# Designing a minibinder for the Actinomycetes mini-circle protein

Target sequence: MTQHRSDPDPFTTELLGWIQGATERICGSVAGLTEAQVRTPAAPSGWTIAGLVGHVHDSTWFWLHHVIAGNPMRFRGDDGWDNDPDLPFPQLVARLREDTARGCAAIARTASTDAPGWWPEGAWGGYRQDTVRGVLVHLLNDNAAHTGHLDLAREAIDGGVWDYAIDGIRRPADRN

Starting minibinder: MVDLEEYKKMSPRAQFRVMYEQRQIEQILESFVEMAIERGDSDDDIEELKKMLRRARKQIEMLEEVTFEKMNS

Computed backbone of the complex, before any changes:
């Protein structure tokens, strides 16, 4: 039996903080790249930075807005994601940032042990997360893994690497 | 979830970053278990967090094994 607390749930609060931080980390890893750079295949498998940023947005919005907040959508289980999304890249980045913030705000007072507000029927062969915090940990783990892929792609493009001291990309061209 | 086959193909610097991020998730879950115990949360709620922590630790162990094998090849 789960009760709604009068104070915000500290597990929800902390996980949402980490999820917003992961979005900022992802946005920072691709800062300053050109349209051509982000639409060129980043690996032999064919994914692009633009496609991955678009996927991170769709996944983050899916888990926050639809699953946790309880706003059903059509879900087919095998729908692909677009590796060459039609929006200009700065708009893809802005949309990820904006919708992460909106999605987090909408569920900020949700008890972490509550069941998600909606779950896609028949998805993933019956796999399911039973709690809000289970969904949030899953999302955080997926987005953390994507930072590794983006950092590699970034370094291959311009030698830029994430510098934890400045929370941003340091490029060889940025030397004093 | 980190794909082990993709991790094996990464440079040592990339592997370090992936491992760094995974250890942050482990630390978050450790603090959650500690907080839940201190608050007196139900045994079922605490066990759910411990299961998440065990999964995170298992992932880290698998990545460490791949990292060790690569360093010794």
């Amino acid at each position: 039996m789960t009760q709604h607390r009068s104070d915000p749930d500290p597990f929800t609060t902390e996980l949402l903080g980490w999820i917003q931080g992961a979005t900022e980390r992802i946005c920072g890893s691709v800062a300053g790249l050109t349209e051509a750079q982000v639409r060129t295949p980043a690996a032999p498998s064919g994914w692009t930075i633009a496609g991955l940023v678009g996927h991170v947005h769709d996944s983050t919005w899916f888990w926050l807005h639809h699953v946790i907040a309880g706003n059903p959508m059509r879900f087919r289980g095998d729908d692909g994601w677009d590796n060459d999304p039609d929006l200009p890249f700065p708009q893809l980045v802005a949309r990820l940032r904006e919708d992460t913030a909106r999605g987090c705000a909408a569920i900020a007072r949700t008890a972490s042990t509550d069941a998600p507000g909606w779950w896609p029927e028949g998805a993933w062969g019956g796999y399911r997360q039973d709690t809000v915090r289970g969904v949030l940990v899953h999302l955080l783990n997926d987005n953390a893994a994507h930072t590794g892929h983006l950092d590699l792609a970034r370094e291959a493009i311009d030698g830029g690497v994430w510098d934890y001291a400045i929370d941003g990309i340091r490029r060889p061209a940025d030397r004093n | 979830m980190v794909d082990l086959e993709e991790y094996k193909k990464m440079s040592p610097r990339a592997q370090f970053r992936v491992m760094y991020e995974q250890r942050q998730i482990e630390q978050i879950l450790e603090s959650f278990v500690e907080m839940a115990i201190e608050r007196g949360d139900s045994d079922d709620d605490i066990e759910e967090l411990k299961k998440m922590l065990r999964r995170a630790r298992k992932q880290i162990e698998m990545l460490e094994e791949v990292t060790f094998e690569k360093m010794n090849s």

All structures and binding effects described here are computed predictions, and none is a measurement.

## Target R133 and the middle of the interface

Binder D45, in helix 3, hydrogen-bonds through its backbone to target R133. What does D45->L do?

Predicted binding is greatly reduced, and the binder has no reliable placement. Leucine keeps the backbone, so that bond alone does not explain the result. An acidic side chain may suit the surroundings of the positively charged R133.

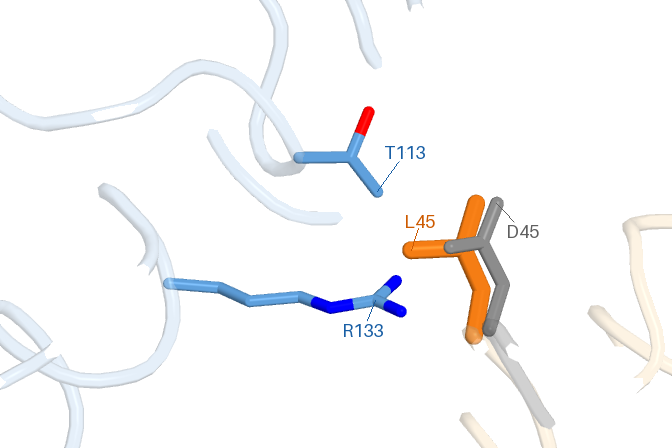
D45->L near target T113 and R133, overlaid on the earlier pose, with the old side chain gray, the new one orange and target residues blue. Throughout, dashed lines are the polar contacts of just the one model drawn; the text follows the consensus of the predictions, so the two can differ.

Binder E21, in helix 2, only grazes target R25, A144, T147 and Y164. How does E21->R fare?

It scores below the starting design, and its position on the target becomes uncertain. Reversing the charge probably turns an attraction to target R25 into repulsion.

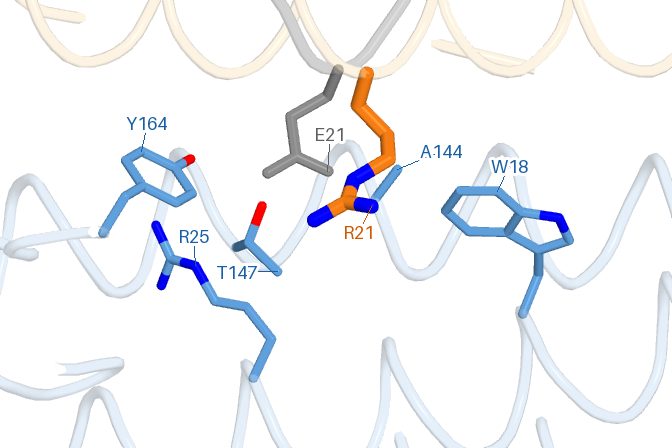
E21->R with target W18, R25, A144, T147 and Y164.

Binder I25, a turn further along, rests against target L140 and N141. What follows from I25->T?

The candidate is predicted to bind far more weakly, with no dependable docking arrangement. Threonine is branched like isoleucine but smaller and polar, so it likely covers the nonpolar L140 poorly.

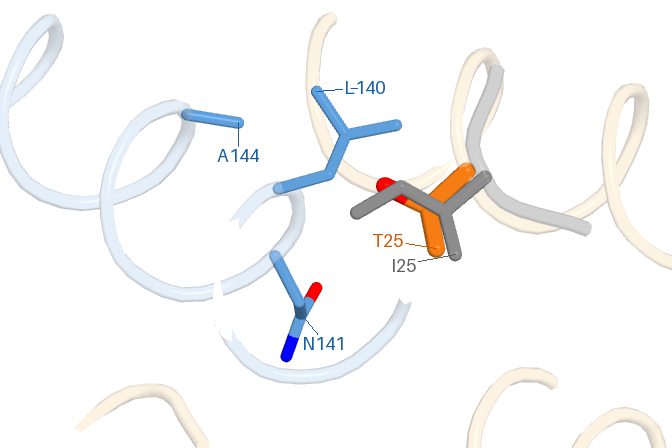
I25->T beside target L140, N141 and A144.

## Along the binder's second helix

Binder S31 makes no lasting contact with the target. What is the effect of S31->R?

Predicted binding is improved, and this candidate becomes the best design so far. R31 forms a salt bridge with target E14. The longer, positive side chain apparently reaches a partner that serine could not.

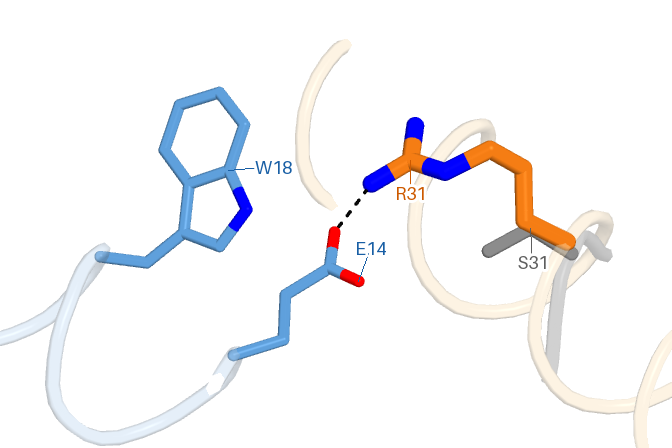
S31->R near target E14 and W18.

Binder Y20 lies against target Y164, a loop residue. How does Y20->R compare?

It scores above the best design so far and is carried forward along with R31. Arginine still leans on Y164, while a hydrogen bond from binder S11 to target E155 disappears. The contacts do not explain the gain, though a positive group can interact favorably with an aromatic ring.

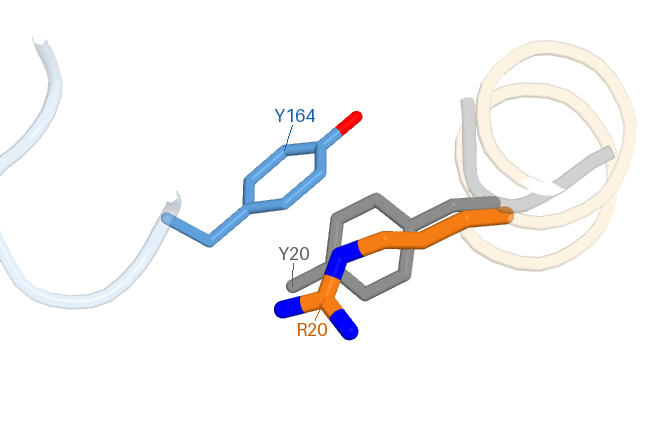
Y20->R next to target Y164.

Binder A14, early in helix 2, has no consistent partner on the target. What happens with A14->N?

Predicted binding is reduced, so alanine stays. Asparagine only brushes target L152. A larger polar group here may give up some contact with water without gaining a hydrogen bond in return.

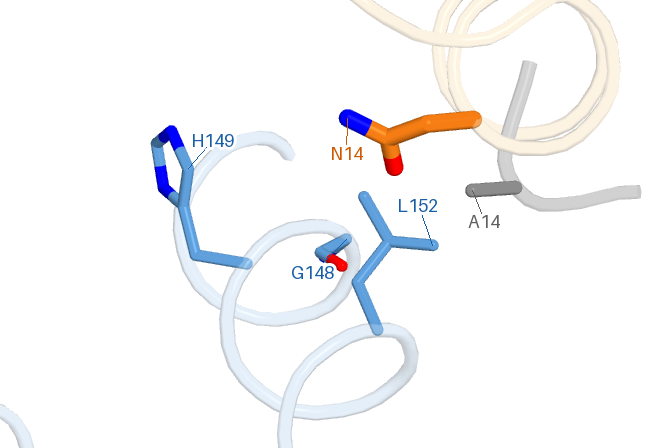
A14->N near target G148, H149 and L152.

## Around target F11

Binder F32, in helix 2, nestles against target F11, E14 and L15. What does F32->L bring?

The candidate scores far below the best design so far, and the prediction cannot settle on a complex. Leucine is also hydrophobic, but it probably lacks the broad, flat surface needed to cover this patch.

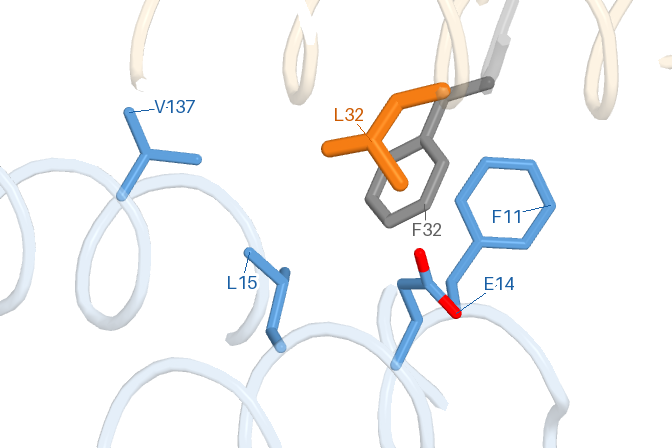
F32->L among target F11, E14, L15 and V137.

Binder L49, in helix 3, touches target F11 and R133. How does L49->F turn out?

Predicted binding is sharply reduced. F49 touches the same residues, and binder D45 gains a salt bridge to R133. However, binder M35 loses target P10, and binder E48 loses its hydrogen bond and packing with target T131. The bulkier ring seems to shift neighboring contacts out of place.

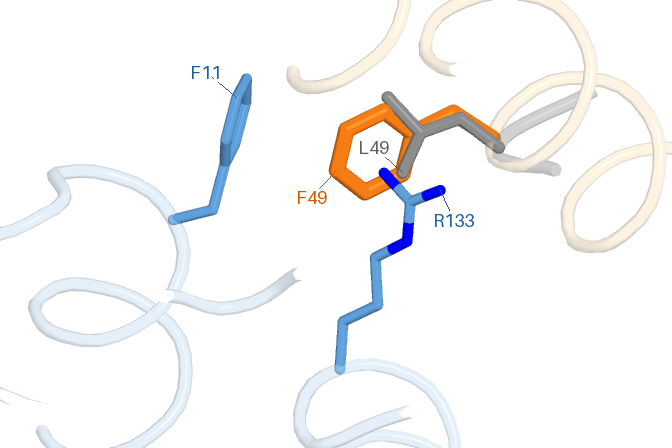
L49->F beside target F11 and R133.

Binder F32 still covers target F11, E14 and L15. What about F32->M?

This candidate is predicted to bind much more weakly. Methionine reaches F11 and L15 but not E14. New contacts, from binder A36 to F11 and from binder D45 to R133, do not compensate. Together with the leucine result, this suggests that the site needs the size and shape of the aromatic ring.

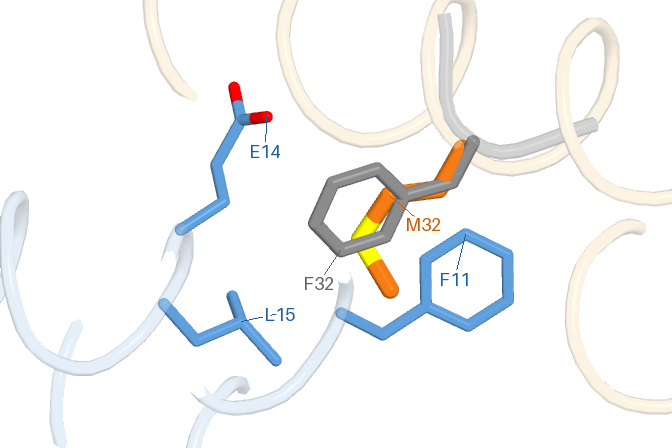
F32->M with target F11, E14 and L15.

## The flanks of the interface

Binder R17, in helix 2, hydrogen-bonds to the backbone of target W162 and sits near the like charge of target R25. Where does R17->L lead?

It scores below the best design so far. Leucine lies against target W162 and Y164, but its side chain cannot form hydrogen bonds. Arginine's polar interactions appear to be worth more than the new packing and the relief of repulsion.

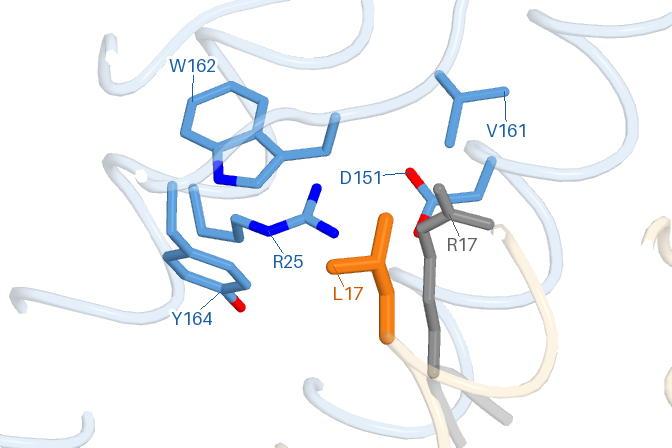
R17->L among target R25, D151, V161, W162 and Y164.

Binder Q24, in helix 2, rests on target W18. What comes of Q24->Y?

Predicted binding is heavily reduced, and no trustworthy pose emerges. Aromatic rings can stack, but a rigid tyrosine may not fit where the slimmer, flexible glutamine does.

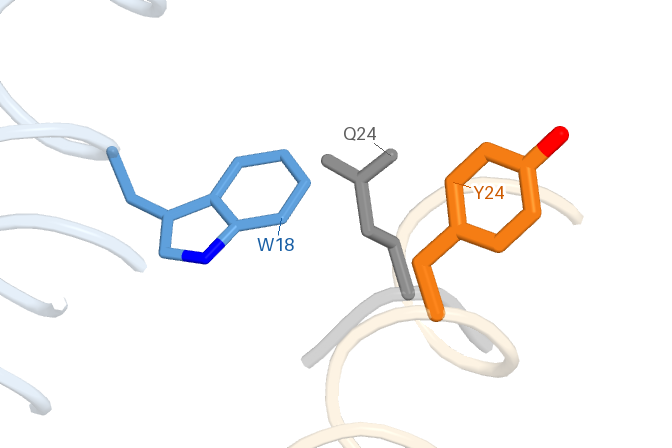
Q24->Y beside target W18, overlaid on the earlier pose.

Binder L49 remains in contact with target F11 and R133. How does L49->A compare?

It scores well below the best design so far, with the binder's placement in doubt. Alanine probably leaves a gap. Since phenylalanine also fared poorly, this position seems to call for a medium-sized hydrophobic side chain.

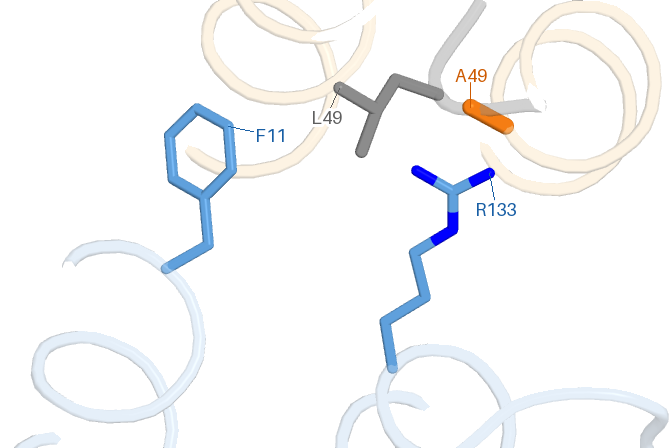
L49->A near target F11 and R133.

Binder R39, late in helix 2, makes only glancing contact with target P10 and F11. What does R39->E change?

The candidate is predicted to bind far more weakly and has no well-defined pose. Such light contacts do not explain so large a loss. Arginine lay near target R5 in the starting design, but removing that pairing of like charges evidently brings no net benefit.

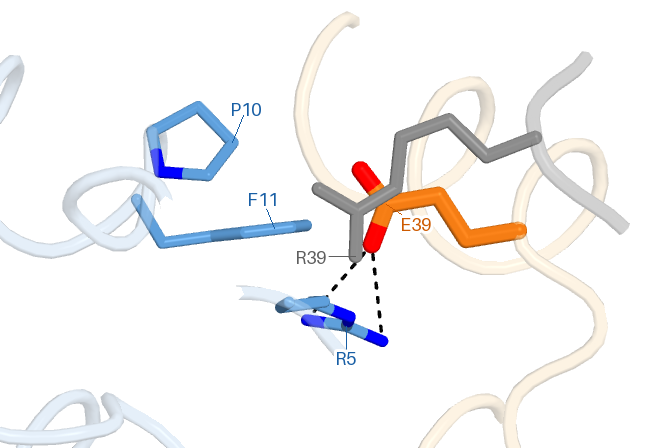
R39->E with target R5, P10 and F11.

## Target Y164, T131 and N141

Binder R20 leans on target Y164. What is the result of R20->F?

Predicted binding is reduced, although phenylalanine also contacts Y164. Both tyrosine and phenylalanine trail arginine here, which suggests that charge or flexibility matters more than a second ring.

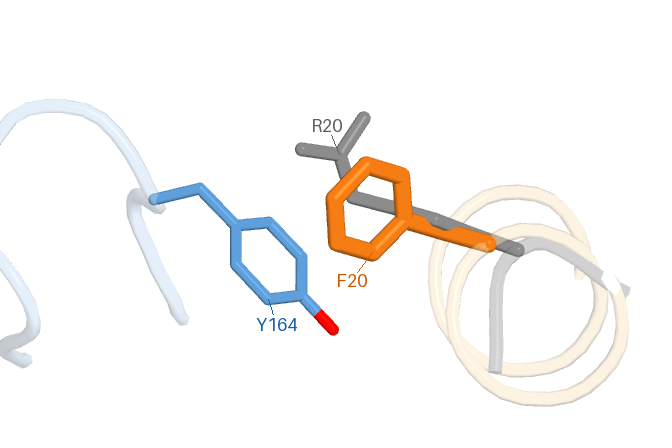
R20->F next to target Y164.

Binder E48, in helix 3, hydrogen-bonds to target T131, forms a salt bridge with target R133 and presses against both. How does E48->M fare?

It scores far below the best design so far, and the model cannot place it with confidence. Methionine offers similar length without the carboxylate, so the loss of those polar interactions is the likely cause.

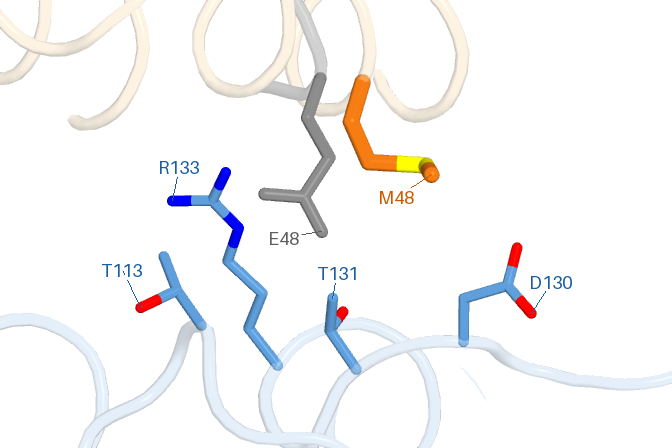
E48->M among target T113, D130, T131 and R133.

Binder R20 is still set against target Y164. What happens with R20->K?

The candidate is predicted to bind more tightly and becomes the best design so far. Lysine keeps the Y164 contact, and binder F16 now touches that ring too. Binder S11 regains its hydrogen bond to target E155, and binder R17 trades its bond to the target W162 backbone for one to target S29. Binder E21 loses a hydrogen bond to Y164. Lysine may preserve a useful positive charge while leaving its neighbors more room.

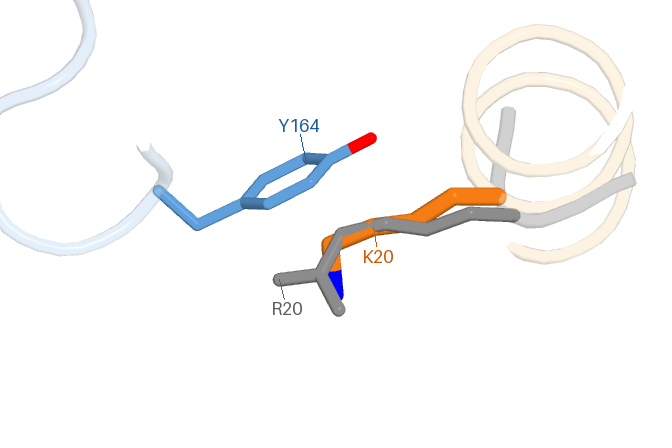
R20->K next to target Y164.

Binder Q22, in helix 2, hydrogen-bonds to target N141. What does Q22->I do?

Predicted binding is improved, and the swap is kept. Isoleucine gives up the hydrogen bond and sits against target A144. Binder V18 gains contact with target A145, binder E21 packs against target R25, and binder R17 hydrogen-bonds to the R25 backbone. The bond from binder S11 to target E155 is lost, as is the contact of binder L49 with target F11. A closer nonpolar fit over the target's alanines probably outweighs these losses.

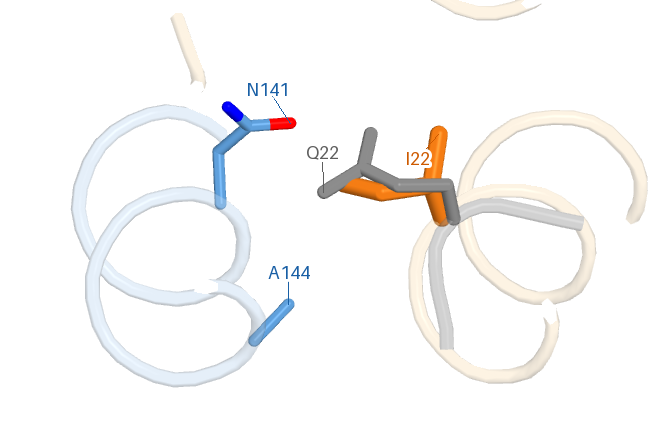
Q22->I beside target N141 and A144.

## The whole interface

The best design overall carries Y20->K, Q22->I and S31->R. It scores far above the starting design, and its interface is predicted with confidence.

Final minibinder: MVDLEEYKKMSPRAQFRVMKEIRQIEQILERFVEMAIERGDSDDDIEELKKMLRRARKQIEMLEEVTFEKMNS

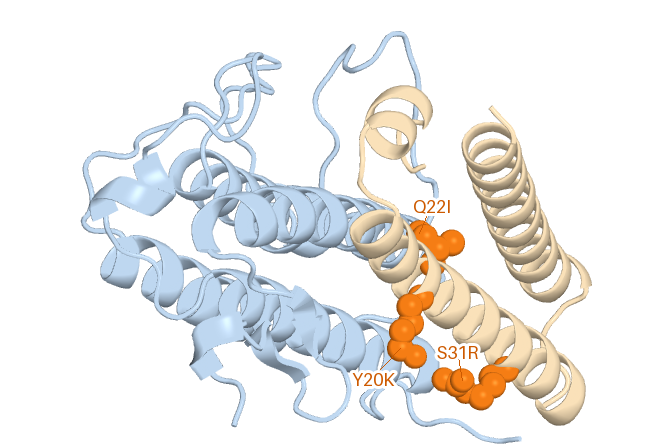
The final complex, with the target pale blue, the binder pale orange and the side chains that differ from the start shown as orange spheres.

## What this target wants from a binder

The predictions favor a hydrophobic strip along binder helix 2, with aromatic F32 over target F11 and L15, I25 against target L140 and N141, and I22 on target A144. Helix 3 supports it with medium-sized L49 against target R133.

Around that strip, they favor well-placed charges. Acidic binder E48 and D45 suit the region of target R133, binder E21 pairs with target R25, and binder R31 pairs with target E14. Binder R17 supplies hydrogen bonds and, in the final model, a salt bridge to target D151. At binder position 20, beside target Y164, lysine does best among the residues tried, followed by arginine.

The predictions argue against shrinking binder I25, F32 or L49, enlarging A14 to asparagine, and placing aromatic rings at positions 20, 24 or 49. They also disfavor reversing the charge of binder E21 or R39, and replacing R17, D45 or E48 with hydrophobic residues.